The target was an unannotated bacterial protein, or possibly one domain of it.

Target sequence: MSELDITVKDVSGAQRQEVTVPGNAAALKIIAALVNQMNLPVNSPDNTPMSYKFHHEETGRQIKDEMTLLEAGVSNGDSLRLVPEIVAG

Starting nanobody (VHH), numbered sequentially like the target: QVQLAESGGGLVQAGGSLRLSCAASGRTSRITEMGWFRQAPGKERDFVAGIIISSGSTYYADSVKGRFTITRDNYKNTLYLQMDSLKPEDTAVYYCKGLVAYPLPDVYIYVWGQGTLVTVSS

Here is the predicted structure of the unmutated complex.
Amino acid sequence: MSELDITVKDVSGAQRQEVTVPGNAAALKIIAALVNQMNLPVNSPDNTPMSYKFHHEETGRQIKDEMTLLEAGVSNGDSLRLVPEIVAG
Amino acid sequence: QVQLAESGGGLVQAGGSLRLSCAASGRTSRITEMGWFRQAPGKERDFVAGIIISSGSTYYADSVKGRFTITRDNYKNTLYLQMDSLKPEDTAVYYCKGLVAYPLPDVYIYVWGQGTLVTVSS
């Protein structure tokens, strides 16, 4: 099992945290843990639910929830941005 | 959010002592293990010492065993590293690391501090 050393940022880049995460876990699981760790809002100001996606800064791509970070090509030292999306009804 | 902040680094002569501190803040009840790592110039980050929070069990790298002591103050949520009989090869940036458990979705992550520099002069 490979661990990945990454910098995680919120959408603005103002919150940054160096973490080590399991590279073989699905991105959705890691996102949920990091949303909790960084105390990110899970509802918009009007109480509409939000979900977060990883944006891989080095490739410019959004990582699919079902992929592992290793499958997505994330390497040690890379940056992932947690980008909120409004959950559509 | 768990945040770790190291302090206590500085310049010390060989044979001297320093005590490093790592203050944990935020949701500290989620921390299951803590430890110290160090990175010397031009080298990879190496393990120094660790503690399992629930049992209090400690463990050390061979290079520091008998000279360094890791302790934790549960009241202050602070991890300490007492470094005695310091040698020039102990010169490094020392990092605090915490293992944080997230039971939903049952994931563990490591959170790192920003480091504190220790310089041991000969």
């Amino acid at each position: 099992m490979s661990e990945l050393d990454i910098t995680v940022k919120d959408v603005s880049g103002a919150q940054r945290q160096e973490v080590t995460v399991p590279g073989n876990a699905a991105a959705l699981k890691i996102i949920a843990a990091l949303v909790n760790q960084m105390n990110l809002p899970v509802n918009s100001p009007d109480n509409t639910p939000m979900s977060y996606k990883f944006h891989h800064e080095e490739t410019g791509r959004q990582i699919k929830d079902e992929m592992t970070l290793l499958e997505a090509g994330v390497s040690n030292g890379d940056s992932l941005r947690l980008v909120p999306e409004i959950v559509a009804g | 959010q768990v945040q770790l902040a190291e302090s206590g680094g500085g310049l010390v002569q060989a044979g001297g002592s320093l005590r490093l501190s790592c203050a944990a803040s935020g949701r500290t009840s989620r921390i299951t293990e803590m430890g110290w790592f160090r990175q010397a110039p031009g080298k990879e980050r190496d393990f120094v010492a660790g503690i399992i929070i629930s049992s209090g069990s400690t463990y050390y790298a061979d290079s520091v065993k008998g000279r360094f002591t890791i302790t934790r103050d549960n009241y202050k949520n602070t991890l300490y590293l007492q470094m005695d009989s310091l040698k020039p090869e102990d010169t490094a940036v020392y990092y605090c690391k915490g293992l944080v458990a997230y039971p939903l979705p049952d994931v563990y992550i490591y959170v790192w501090g920003q480091g504190t520099l220790v310089t041991v002069s000969s």

Every structure and outcome here reflects a computed view of the interface, and none was measured in a laboratory.

The first mutant combined Y102T and V111E in the binder's CDR3. Computed against the starting design, which served as the parent, the pair was strongly negative for binding. Y102 had rested on target helix residues A33, N36 and Q37 and hydrogen-bonded to Q37, while V111 had only grazed target Q17, E18, V19 and Q37. The mutant could not be placed reliably on the target. Losing the ring and adding an acid near E18 were both plausible causes.

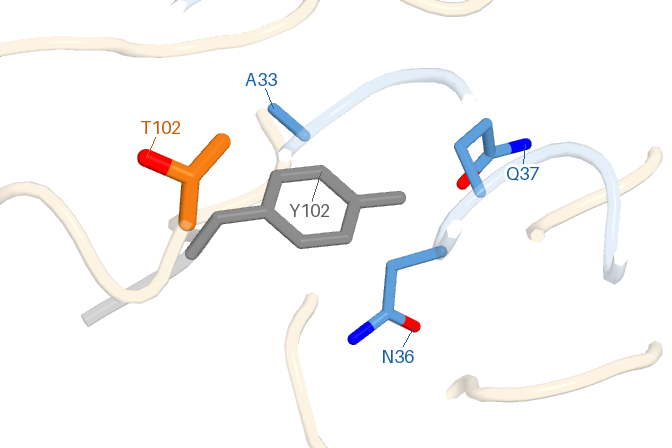
Y102T laid onto the parent's pose beside target A33, N36 and Q37, with the old side chain gray, the new one orange and target residues blue. Only one of the repeated predictions is pictured each time, with dashes for its possible hydrogen bonds; the discussion ignores those that don't recur across predictions.

Against the parent, I109T with V111Q was predicted to leave a far poorer binder. In CDR3, I109 had lain against V21 on a target strand and Q37 on the helix. Both edits replaced hydrocarbon side chains with polar ones, and no dependable binding arrangement emerged. Weaker nonpolar contact was a reasonable explanation, although the two effects could not be separated.

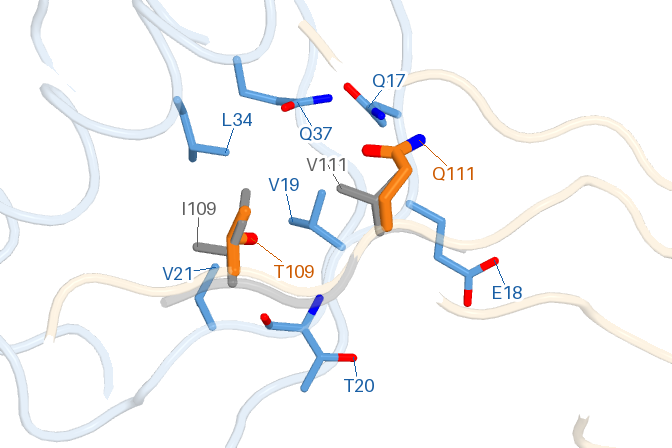
I109T and V111Q laid onto the parent's pose, with target Q17 through V21, L34 and Q37.

Y102I together with I109Q brought a large predicted loss in complex formation. The pair removed the aromatic ring from target A33, N36 and Q37 and put an amide where isoleucine had met target V21. The mutant's position on the target was uncertain. Isoleucine kept position 102 nonpolar, but it lacks the flat face of a ring, so either edit may have contributed.

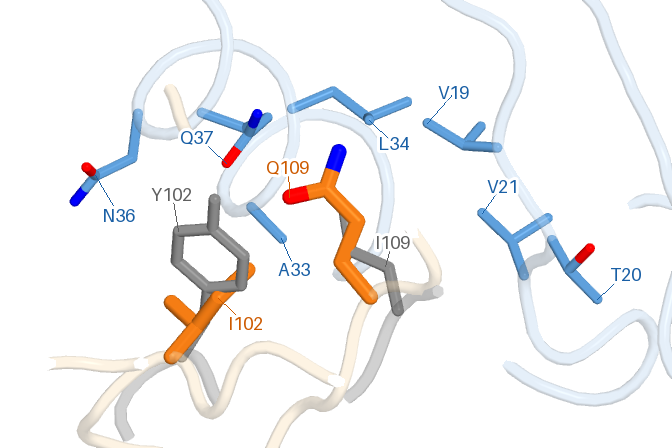
I109Q and Y102I laid onto the parent's pose, with target V19 through V21, A33, L34, N36 and Q37.

For the V107E mutant, predicted affinity declined steeply. This CDR3 valine had made only glancing contact with K29 and A33 of the target helix. Glutamate might in principle have paired with K29, but the mutant yielded no trustworthy complex. One inference was that the carboxylate sat poorly near the nonpolar A33 and I30, where it would have to shed water with little in return.

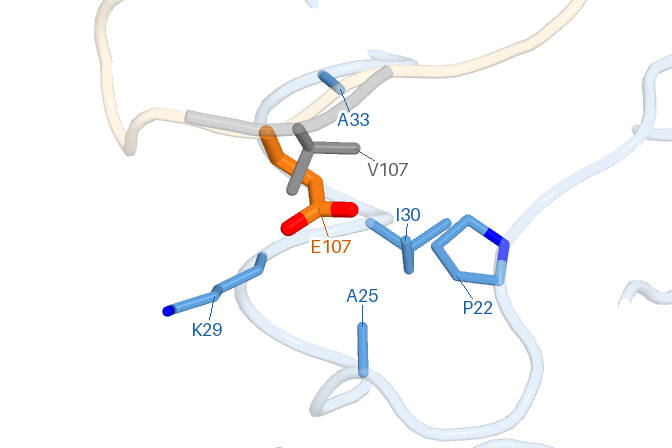
V107E with target P22, A25, K29, I30 and A33.

The V107F mutant's modelled grip on the target was looser than the parent's. Phenylalanine reached target P22, K29, I30 and A33, a broader surface than valine had touched, while binder P105 lost its contact with target A32. The bulky ring may have displaced the neighbouring part of the loop. Added contact at one position thus did not ensure a better interface overall.

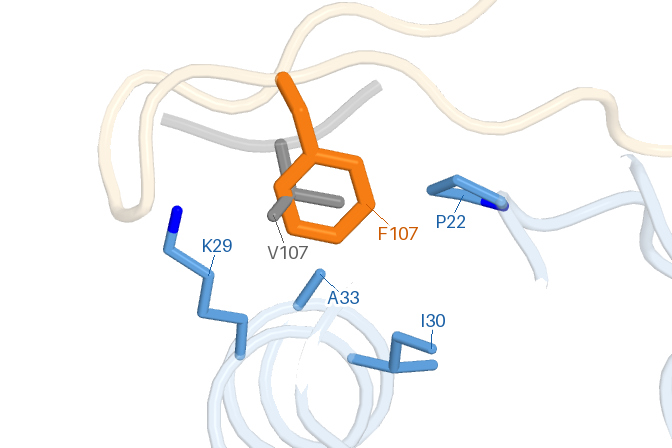
V107F with target P22, K29, I30 and A33.

Computed against the parent, Y102H with V107P was negative for binding. Histidine offered a smaller, more polar ring in place of the tyrosine on target A33, N36 and Q37. Proline restricted the CDR3 backbone where valine had brushed target K29 and A33. Either could have disturbed the loop's fit along the helix, but the modelled complex was too uncertain to show how.

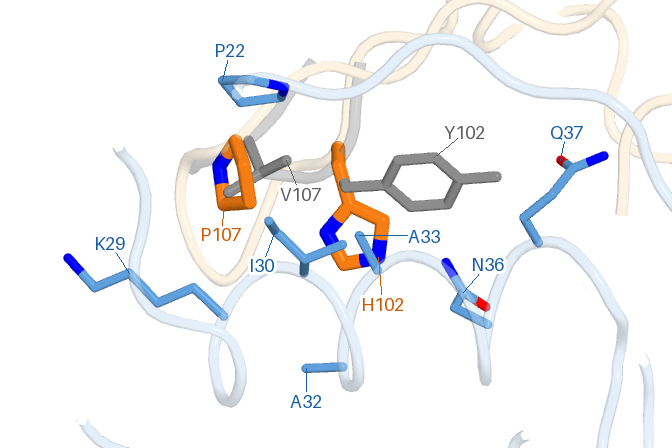
V107P and Y102H with target P22, K29, I30, A32, A33, N36 and Q37.

Relative to the parent, Y110P was expected to leave a much poorer binder. Y110, in CDR3, had leaned on target E3 and T20, and its backbone had hydrogen-bonded to the backbone of T20. No credible placement was found for the mutant. Proline has no amide hydrogen and fits poorly within paired strands, so it probably disrupted the main-chain pairing with the target.

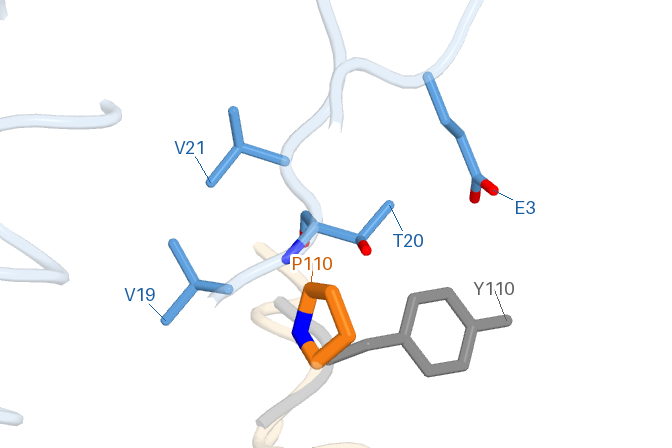
Y110P laid onto the parent's pose, with target E3, V19, T20 and V21.

With Y102V and V107D, the predicted consequence for complex formation was a large loss. The tyrosine covering target A33, N36 and Q37 became a short branched residue, and an acid replaced the valine near target K29 and A33. The binding geometry was left unresolved. The result agreed with that of V107E, although the missing ring could also have been responsible.

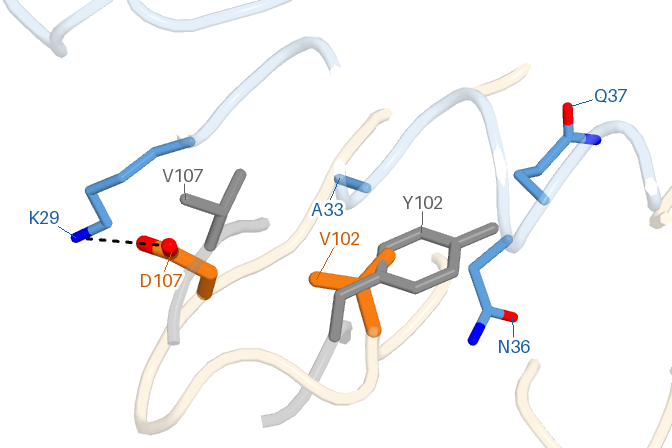
Y102V and V107D with target K29, A33, N36 and Q37.

For the I109N mutant, computed affinity fell sharply. Asparagine is close to isoleucine in size but polar, and with it in place of the side chain that had met target V21 and Q37, no reliable complex was obtained. This edit isolated position 109 and, in line with the mutants carrying threonine or glutamine there, suggested that the surface between the target's strand and helix required a hydrophobic partner. None of the edits up to this point was carried forward.

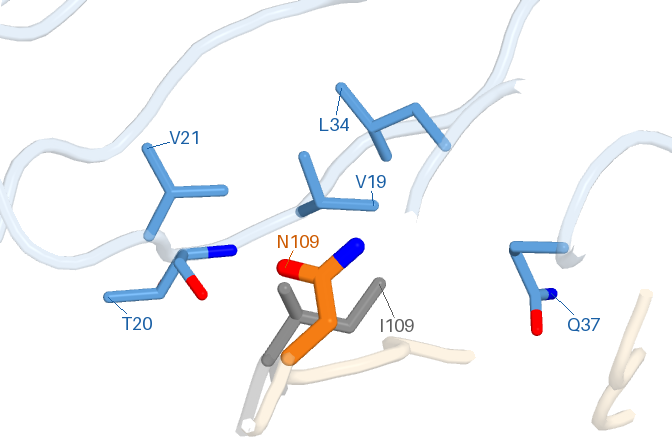
I109N laid onto the parent's pose, with target V19, T20, V21, L34 and Q37.

The P105S mutant's predicted grip was neither appreciably tighter nor looser than the parent's. This CDR3 proline had touched target K29 and A32, and serine retained only K29. Elsewhere, binder R30 gained a hydrogen bond to target N36, and binder I109 shifted from target Q37 toward V19 and L34. The loop apparently did not depend on proline's rigidity. The parent was retained.

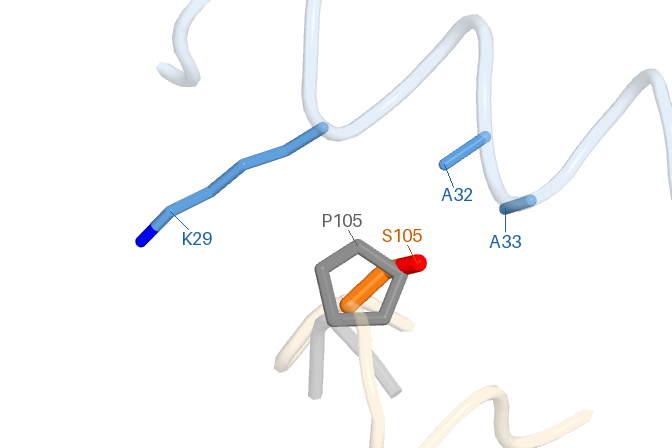
P105S with target K29, A32 and A33.

Computed against the parent, P105V with Y110D was strongly positive for binding. V105 kept the contact with target K29 but not A32. D110 preserved the backbone hydrogen bond and contact with target T20, yet placed a negative charge close to target E3, which would ordinarily be unfavourable. Binder R30 bonded to target N36, and binder I109 again exchanged Q37 for V19 and L34. Because those same shifts had accompanied P105S without benefit, the contacts did not explain the gain, and neither edit could be credited alone. This mutant became the parent.

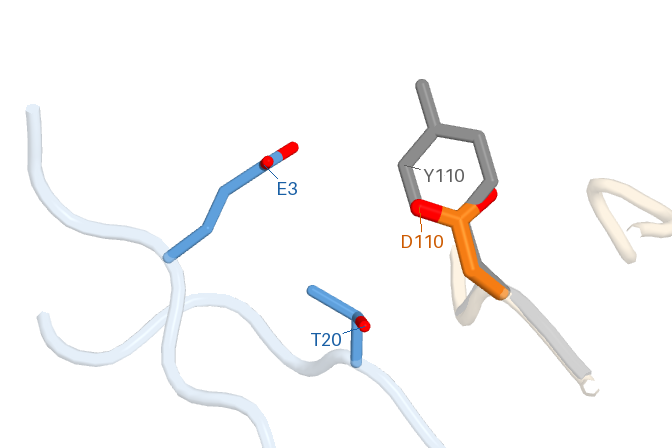
Y110D with target E3 and T20.

Against this new parent, Y102F was predicted to give a better binder. Removing the hydroxyl abolished the hydrogen bond to target Q37, while the ring stayed on A33, N36 and Q37. The ring therefore seemed to be the useful part of the residue, and the bond may not have repaid the cost of drawing a hydroxyl out of water. The edit was carried forward.

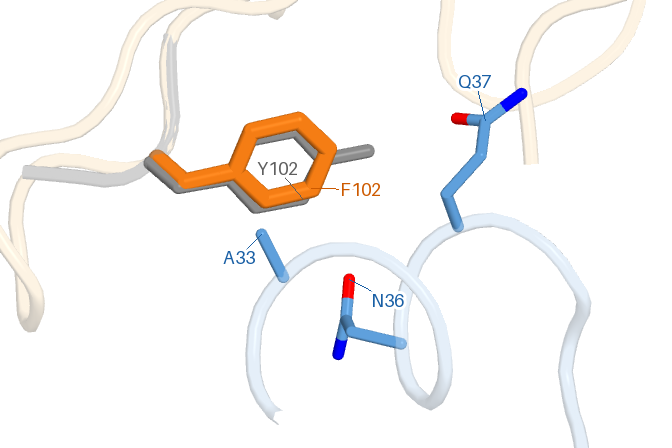
Y102F with target A33, N36 and Q37.

R27Q made essentially no difference to predicted complex formation. This CDR1 arginine had hydrogen-bonded to target N36 in the starting design but only skimmed it in the current parent, and glutamine did the same. Such a peripheral position appeared to have little need of a positive charge. R27 was kept.

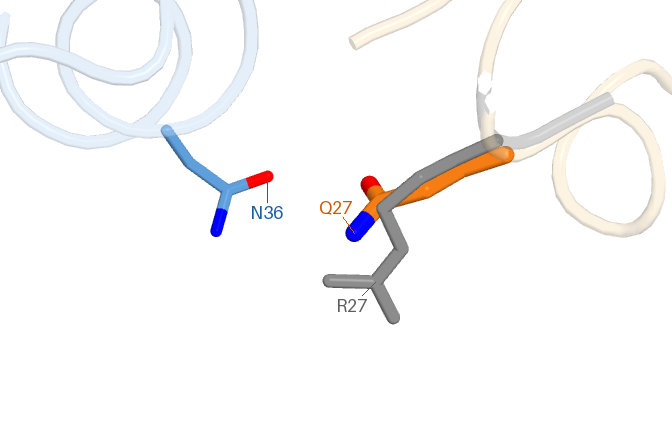
R27Q with target N36.

For the V111Y mutant, modelled affinity declined greatly. Where valine had made only light contact, tyrosine pressed against target Q17 and hydrogen-bonded to Q37. Binder R27 gained a bond to the backbone of target N36, but the backbone of binder framework residue V2 lost its bond to Q37. The large ring may have crowded the place where the binder's N-terminus met the helix. The edit was not retained.

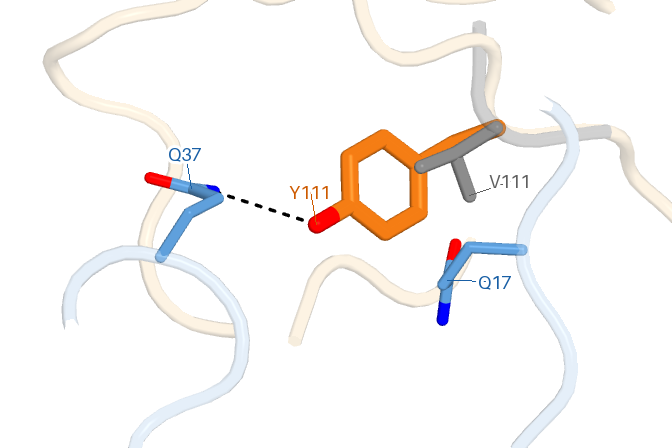
V111Y with target Q17 and Q37, the old binder laid onto the new pose.

The V111L mutant's computed grip on the target was tighter than the parent's. Leucine settled against target Q17 and Q37, which valine had scarcely reached, and the backbone of binder framework residue W112 gained a hydrogen bond to Q17. A modestly longer aliphatic side chain seemed to fill the space without the bulk of tyrosine or the polarity of glutamate and glutamine. This mutant became the parent.

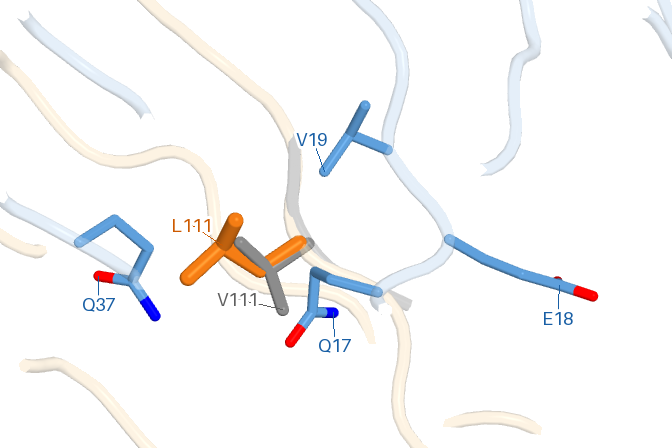
V111L with target Q17, E18, V19 and Q37.

Computed against the parent, R30K was about flat for binding. Lysine at this CDR1 position preserved arginine's hydrogen bond to target N36, while binder V107 lost contact with target K29. Either long, basic side chain appeared able to serve as the donor. The edit was not carried forward.

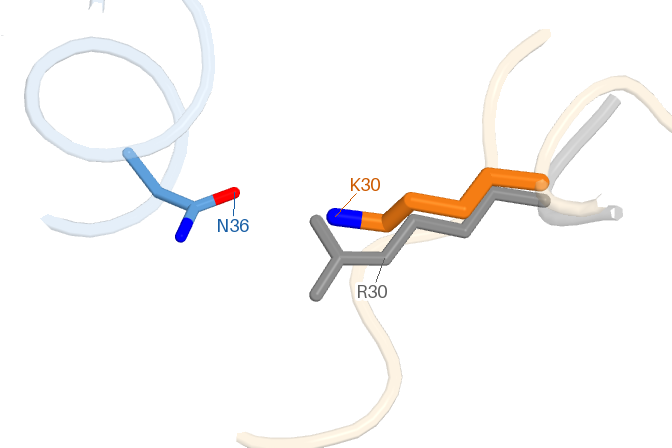
R30K with target N36.

The best design overall carried Y102F, P105V, Y110D and V111L. It was predicted to bind far better than the starting design, and its interface was modelled with confidence.

Final sequence: QVQLAESGGGLVQAGGSLRLSCAASGRTSRITEMGWFRQAPGKERDFVAGIIISSGSTYYADSVKGRFTITRDNYKNTLYLQMDSLKPEDTAVYYCKGLVAFPLVDVYIDLWGQGTLVTVSS

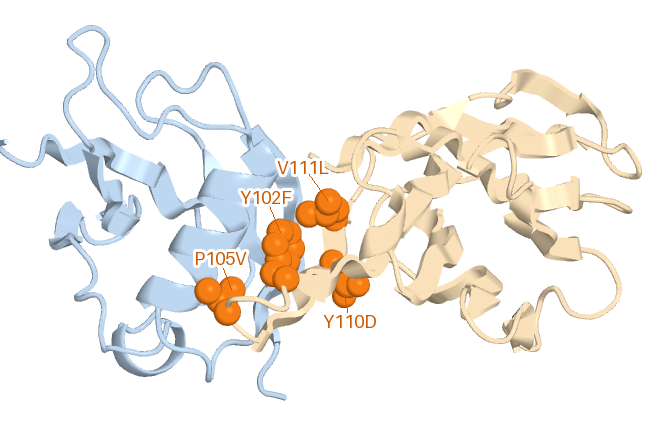
The whole final complex, with the target pale blue, the binder pale orange and side chains that differ from the start as orange spheres.

The predictions favoured a binder that paired with the target's Q17–V21 strand while covering the adjacent helix with nonpolar side chains. Along the strand, binder positions 110 and 112 formed backbone hydrogen bonds with target T20 and E18, W112 rested on E18 and V19, and framework R45 made a salt bridge with E18. On the helix, the backbone of binder Q1 and V2 bonded to target Q37, and arginine or lysine at binder position 30 reached N36. Of these anchors, only positions 30 and 110 were varied.

The preferred binder side chains were a hydrophobic isoleucine at 109 against target V19, V21 and L34, phenylalanine at 102 over A33 and Q37, leucine at 111 against Q17 and Q37, and a compact valine at 107 beside K29. Positions 27 and 105 tolerated the polar replacements tried, and V105 and D110 were supported only as a pair. The predictions argued against a polar residue at 109, an acid or a bulky ring at 107, proline at 110 and tyrosine at 111. Smaller replacements at 102 also fared poorly, though each was tested only alongside another edit.